# Nanobody design against PhnB

The target is the PhnB protein from Rhodobacterales: MSFTPYIFFDGNCSDAIDFYAEVFGADNVMKMPYSEAPPDVGLPPSESRFMHAQINVGDTVLMCSDNPEGAPSMPQSGFAVAHETKTVEDAKEKFAKLLDGGEVTMPFEPTFFSTGFGMLKDKFGTHWMIMVAEAPAQD

The starting nanobody, numbered sequentially like the target, is: QVQLQESGGGLVQAGGSLRLSCAVSGITSIILILYWYRQAPGKQRELVAIIYLQGYTKYADSAKGRFTISRDNTKNTVYLQMDNLKPEDTAVYYCNALTPSGNYWGQGTQVTVSS

Folding the sequences together gives this model.
């Protein structure tokens, strides 16, 4: 059983998913533009907006889409995507890559519960928590 | 296996109402877009209403103001409420579900509006 994030963007879903594919080393990337959907009533199809996109990273998936043209835009708020790594080195690398064009919201440092933990908002408006999986027995 | 089953069609007098249902089963992925189409005898199939994953809806001009598409996530069902029906609305109505893995059609339900 797993939980899968589904993130709504307002026109930059394709750029965001490519960015995440590079950061996390995705096994594959899938994108479905609105231009491939059956004809929309009263609106032209869009090749720049995506009705679905996803990446697969190992056994996990991250999904996104753009709101359809004409729909109200709602900025992302009230959540973060948490990503665990096995090593501090991997966490530092992913934190630095995600931070490109973004901002730190909590510096990446050791804490009482993890050998490395940090939080950021990336350039697409997505909040992340990057954390090293802490083994209780110093694994 | 994915199956879409429409129901709720029938014969109704002009000015009346019907509520169509489309029960969706066998889907193991997210449904991105749900549609209602219709096809009158001798005419091409035409789009009637759309509901997107985010809940945003759109309607053909012929349906706007009279028809309402909605979905019930607890029953995995999409609805088309049709009010103030006209003889021109007589057609077979089809639902359609678009998913990342495919685009699936129901078998249709007949709506006949008598004058």
């Amino acid at each position: 059983m797993s939980f899968t994030p589904y993130i709504f963007f307002d026109g930059n879903c394709s750029d965001a998913i490519d960015f995440y594919a590079e950061v996390f080393g995705a096994d594959n990337v899938m994108k479905m533009p609105y231009s491939e959907a059956p004809p929309d009533v009263g609106l032209p199809p869009s090749e720049s907006r995506f009705m679905h996109a996803q990446i697969n990273v190992g056994d996990t998936v991250l999904m996104c889409s753009d709101n359809p043209e004409g729909a109200p835009s709602m900025p992302q708020s009230g959540f973060a995507v948490a990503h665990e790594t096995k090593t501090v080195e991997d966490a530092k690398e992913k934190f630095a890559k995600l931070l490109d064009g973004g901002e730190v919201t909590m510096p990446f440092e050791p804490t009482f519960f993890s050998t490395g933990f940090g939080m950021l908002k990336d350039k697409f408006g997505t909040h992340w928590m990057i954390m090293v999986a802490e083994a209780p027995a110093q694994d | 296996q994915v199956q879409l089953q429409e129901s709720g069609g029938g014969l109704v007098q002009a000015g009346g109402s019907l509520r169509l249902s489309c029960a969706v089963s066998g889907i193991t992925s997210i449904i991105l877009i749900l549609y209602w189409y219709r096809q009158a005898p001798g005419k091409q199939r035409e789009l009637v209403a759309i509901i997107y994953l985010q809940g945003y809806t759109k309607y053909a001009d012929s349906a706007k103001g009279r028809f309402t598409i909605s979905r019930d996530n607890t029953k995995n069902t999409v609805y088309l409420q049709m009010d103030n029906l006209k003889p021109e609305d007589t057609a077979v109505y089809y639902c359609n579900a678009l998913t990342p893995s495919g685009n699936y059609w129901g078998q249709g339900t007949q709506v006949t509006v008598s004058s």

Every structure and binding effect here is computed, and none has been measured.

## L53F

What happens when the binder's CDR2 residue L53 becomes phenylalanine? Predicted binding is much weaker. The leucine rests against the target's strand residues Y6 and F8, whereas the variant finds no reliable binding pose. A rigid ring may be too bulky here, so the starting design remains the current lead.

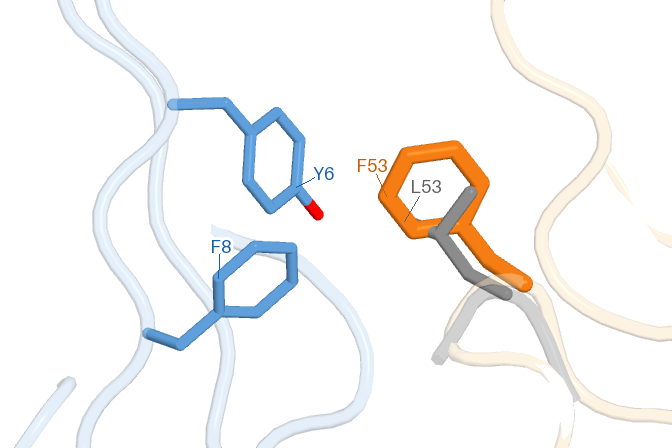
L53F beside target Y6 and F8, with the old side chain gray, the new one orange and target residues blue. Dashes in these pictures mark polar contacts in a single prediction; the text goes by what most predictions agree on, which may be fewer bonds.

## K58A

Can alanine stand in for K58 in the binder's CDR2? Predicted affinity decreases. The lysine forms a salt bridge with target D40 and touches target L43. Alanine has neither the charge nor the reach, which probably explains why the variant cannot be placed with confidence.

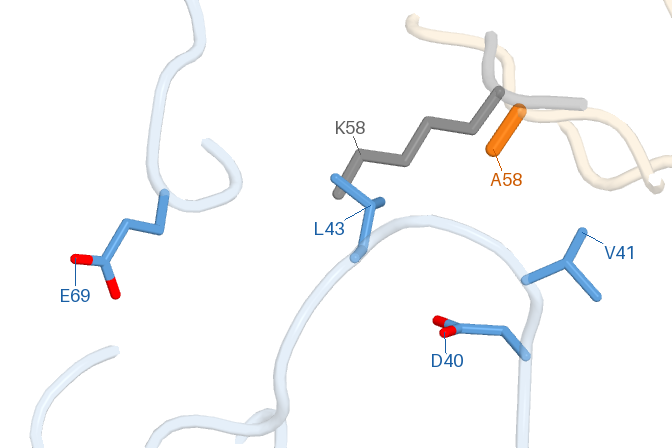
K58A with target D40, V41, L43 and E69.

## T28S

What does T28S do in the binder's CDR1? Predicted binding is essentially unchanged. Neither side chain makes lasting contact with the target. Binder Q54 gains a hydrogen bond to target N67 without evident benefit, and the replacement is not kept.

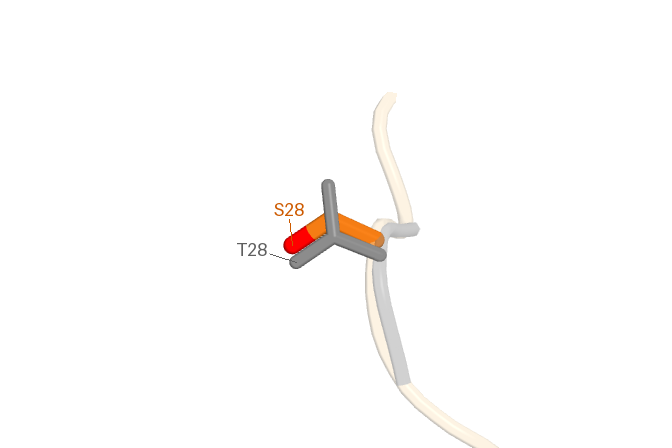
T28S, with no target residue near enough to draw.

## Y35R

How does arginine fare in place of the binder's CDR1 residue Y35? Predicted binding is weaker. The tyrosine lies against target P38, and the variant has no dependable pose. Aromatic rings pair well with proline, and a flexible, charged side chain is probably a poor substitute.

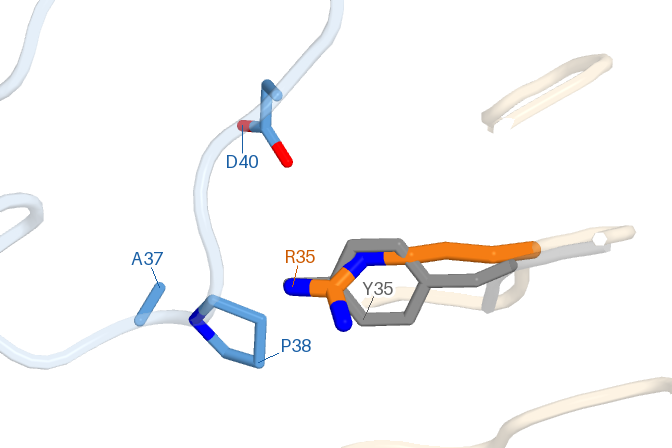
Y35R with target A37, P38 and D40.

## L34E

What follows when L34, in the binder's CDR1, becomes glutamate? Predicted affinity increases, and this variant becomes the current lead. Neither residue touches the target consistently, so the contacts do not explain the gain.

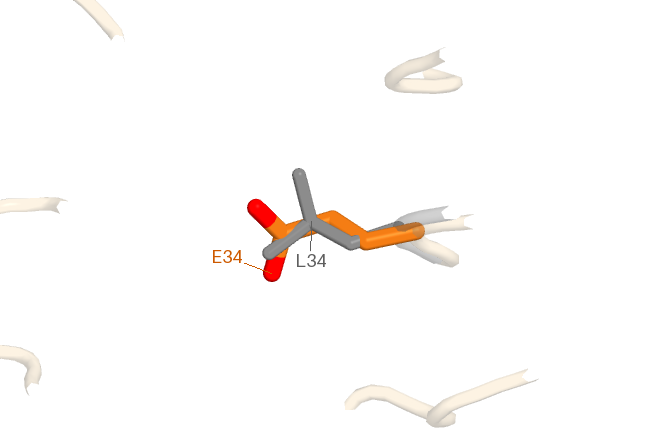
L34E, with no target residue within drawing range.

## Y52F

What comes of Y52F in the binder's CDR2? Predicted binding is weaker, so the tyrosine stays. It lies against target Y34 and P68 and hydrogen-bonds to target D40. Phenylalanine keeps P68 and reaches L43, but loses Y34 and the hydrogen bond.

Binder Y35 gains target V41, while binder L32, I33 and I50 lose target M32, Y34 and D40, respectively. The hydroxyl seems to help hold the wider interface in position.

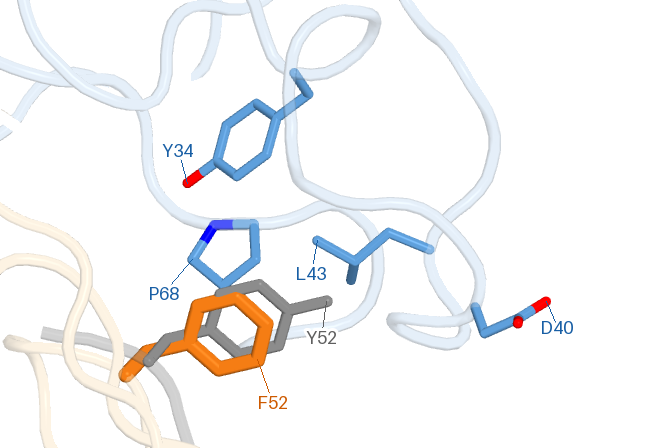
Y52F with target Y34, D40, L43 and P68.

## L53G and Q54M

How do the binder's CDR2 replacements L53G and Q54M fare together? Predicted affinity decreases sharply. In the current lead, L53 touches target Y6, while Q54 touches F8 and hydrogen-bonds to S65 and the backbone of D66. The variant yields no trustworthy pose.

Glycine removes a nonpolar side chain, and methionine cannot reproduce the amide's hydrogen bonds. Either could be responsible, and neither is kept.

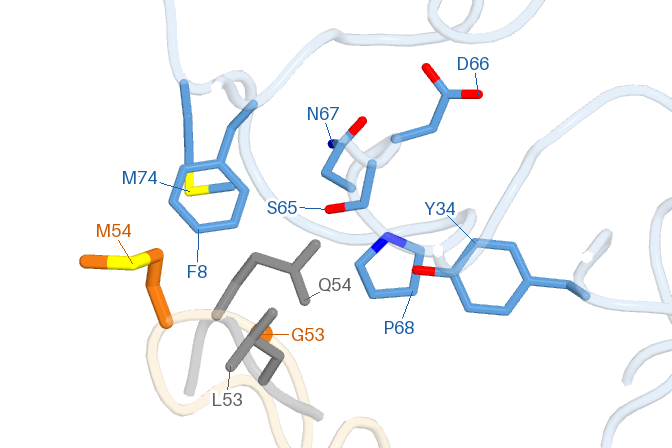
L53G and Q54M, laid onto the earlier design's pose, with target F8, Y34, S65, D66, N67, P68 and M74.

## Y56K

What if the binder's CDR2 residue Y56 becomes lysine? The result is far weaker predicted binding. The tyrosine covers the target loop at P68, G70, A71 and P72, and hydrogen-bonds to the G70 backbone. With lysine, no convincing pose emerges, suggesting that this proline-rich surface prefers a broad ring to a charged chain.

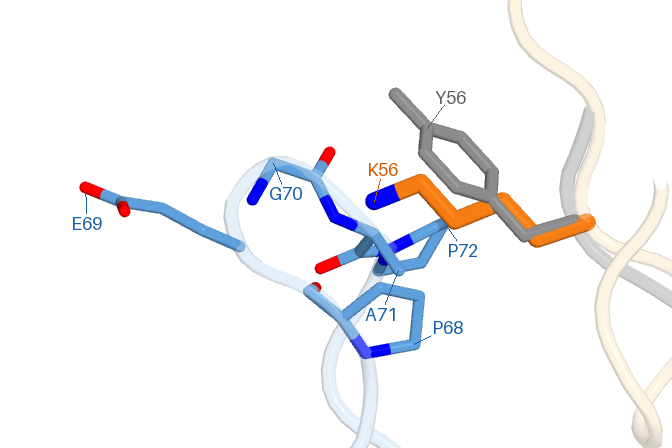
Y56K, laid onto the earlier design's pose, with target P68, E69, G70, A71 and P72.

## I50R

What is the effect of I50R in the binder's CDR2? Predicted affinity decreases greatly. The isoleucine sits against target D40, but the arginine variant has no reliable pose. A nearby acid does not guarantee a salt bridge: binder Y52 and K58 already engage D40, and arginine may crowd them.

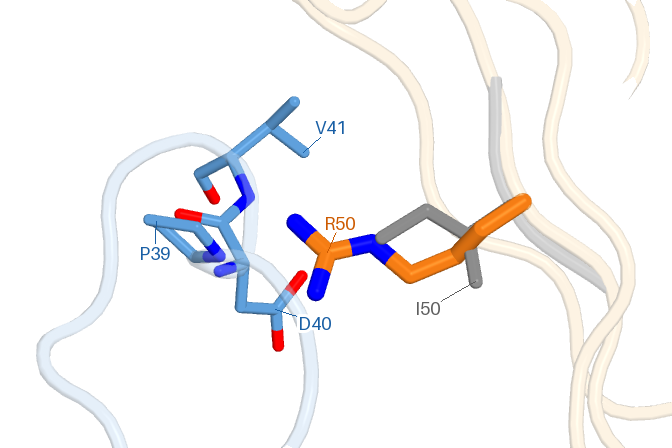
I50R, laid onto the earlier design's pose, with target P39, D40 and V41.

## P100G

How does the binder respond to P100G in CDR3? Predicted binding is much weaker. The proline rests on the target's strand residue H52, and the glycine variant cannot be confidently positioned. Glycine removes nonpolar surface and makes the loop more flexible, and either could contribute.

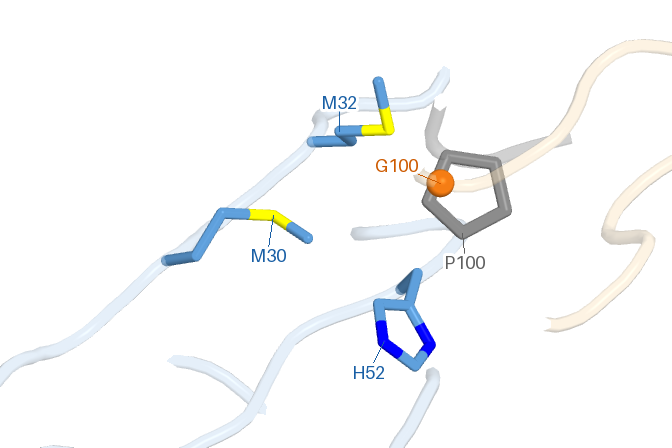
P100G with target M30, M32 and H52.

## N96F

What does phenylalanine do in place of the binder's CDR3 residue N96? Predicted binding is stronger, making this variant the current lead. The asparagine has no persistent target contact, whereas the new ring reaches target P38, which binder Y35 also touches. Added nonpolar contact with this proline is the likely reason.

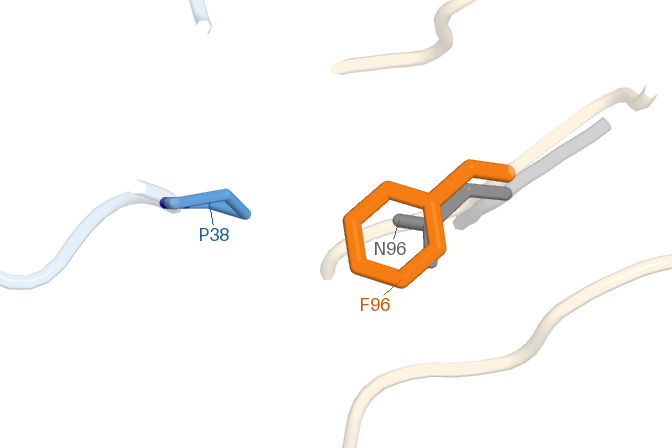
N96F beside target P38.

## Y35F

How does Y35F in the binder's CDR1 turn out? Predicted affinity decreases, and the tyrosine is retained. The ring leaves target P38 for V41 and L43. Binder I33 and Y52 also gain L43, and binder Y37 hydrogen-bonds to the target's V41 backbone.

Meanwhile, binder F96 loses P38, L47 loses V41, and Q54 loses its hydrogen bond to S65. The new contacts apparently fail to repay these losses. Since arginine also does poorly, tyrosine itself seems preferred, although its hydroxyl has no identified target partner.

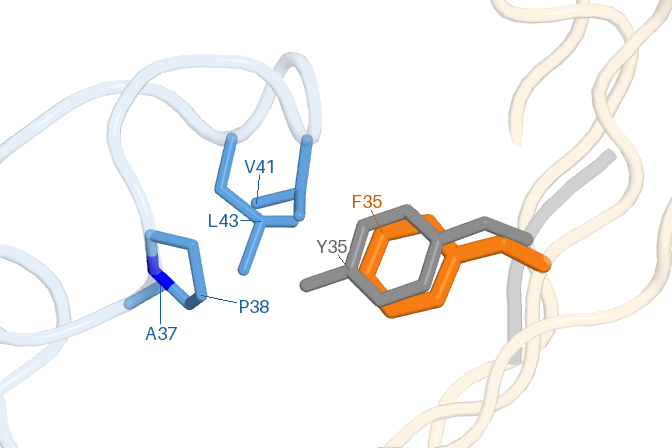
Y35F with target A37, P38, V41 and L43.

## Y56F and P100V

What results from pairing Y56F in the binder's CDR2 with P100V in CDR3? Predicted affinity increases, and both replacements enter the current lead. F56 covers the same target loop as the tyrosine, without the hydrogen bond to G70. V100 keeps the proline's contact with target H52, and binder I30 gains target M63. This variant alone cannot show which replacement helps.

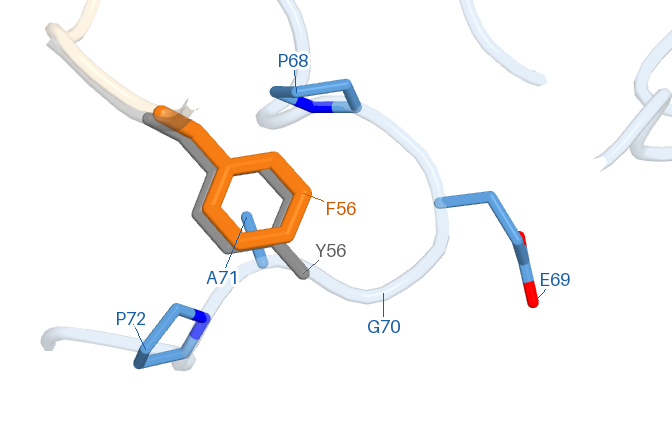
Y56F with target P68, E69, G70, A71 and P72.

## L32F and Y35I

What happens when the binder's CDR1 takes both L32F and Y35I? Predicted binding is far weaker, so both are set aside. F32 keeps the leucine's contacts with target M32 and H52 but loses M51. I35 gives up target P38 and only grazes V41.

Binder I33 picks up target M51, I50 loses D40, Q54 loses N67, and F56 trades G70 for N67. Losing Y35 fits the earlier setbacks there, but the blame cannot be divided between the replacements.

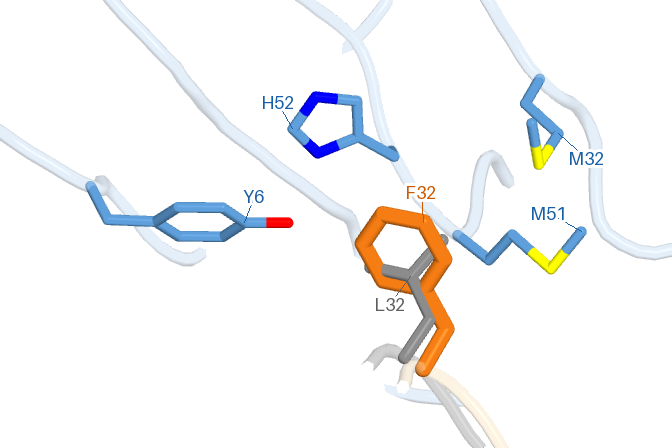
L32F with target Y6, M32, M51 and H52.

## F56Y

What does restoring tyrosine at binder position 56 in CDR2 do? Predicted affinity stays about level, and the current lead keeps F56. The hydrogen bond to the target's G70 backbone returns, the loop stays covered, and binder Q54 loses target N67.

Set beside Y56K, this suggests that the ring matters more than the hydroxyl. It also points to P100V as the main source of the earlier paired gain, perhaps through a better fit against target H52.

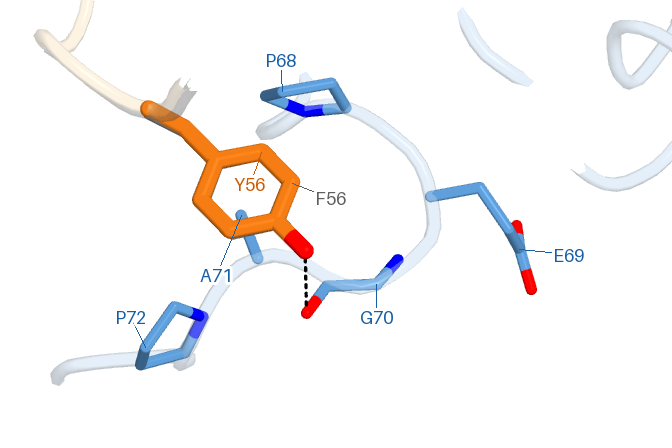
F56Y with target P68, E69, G70, A71 and P72.

## F96G

What if the binder's CDR3 residue F96 becomes glycine? Predicted affinity decreases steeply, and phenylalanine stays. The position's contact with target P38 disappears. Binder I33, I50 and F56 lose target Y34, D40 and G70, respectively, though F56 gains N67. Together with N96F, this supports a role for the ring, although glycine may also loosen the base of CDR3.

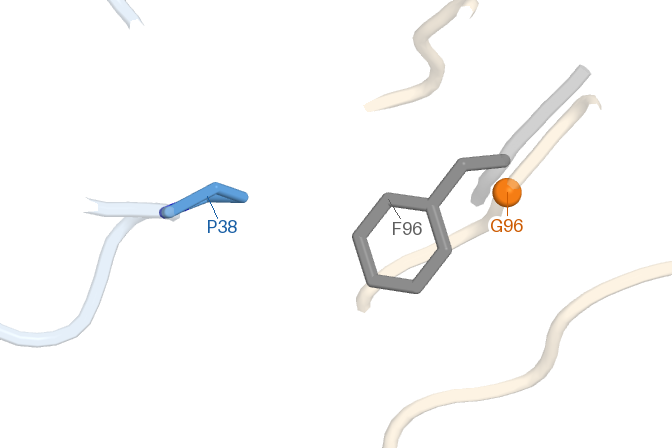
F96G beside target P38.

## The resulting design

The best design carries L34E, Y56F, N96F and P100V. Its predicted binding is much stronger than that of the starting nanobody, and its interface is modelled with moderate confidence.

Its sequence is: QVQLQESGGGLVQAGGSLRLSCAVSGITSIILIEYWYRQAPGKQRELVAIIYLQGFTKYADSAKGRFTISRDNTKNTVYLQMDNLKPEDTAVYYCFALTVSGNYWGQGTQVTVSS

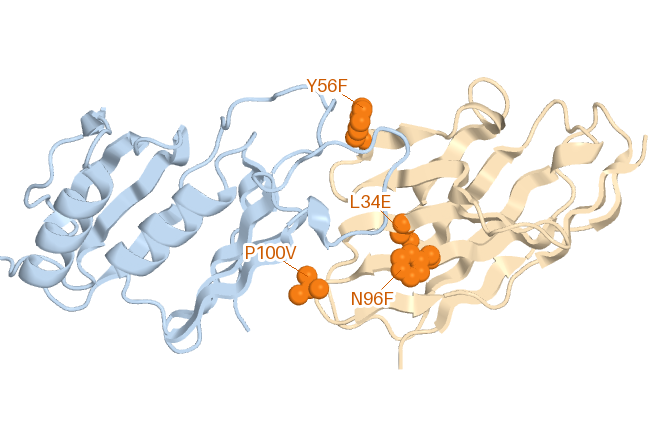
The whole final complex, with the target pale blue, the binder pale orange and side chains that differ from the start as orange spheres.

## What this target wants from a binder

The predictions favor aromatic rings against the target's loop prolines: binder Y35 and F96 on P38, and phenylalanine or tyrosine at binder position 56 across P68 to P72. Around target D40, they favor the hydroxyl of binder Y52, the positive charge of K58 and the compact, nonpolar I50.

On the target's strands, they favor medium-sized nonpolar side chains, with binder L53 against Y6 and F8 and binder V100 against H52. Binder L32 on the target's methionines and Q54, hydrogen-bonding to S65 and D66, also look worth keeping, though each is changed only as part of a pair. Glutamate is favored at binder position 34 without an evident contact.

The predictions disfavor long, positively charged side chains at binder positions 35, 50 and 56, phenylalanine at 35, 52 and 53, alanine at 58, and glycine at 96 and 100.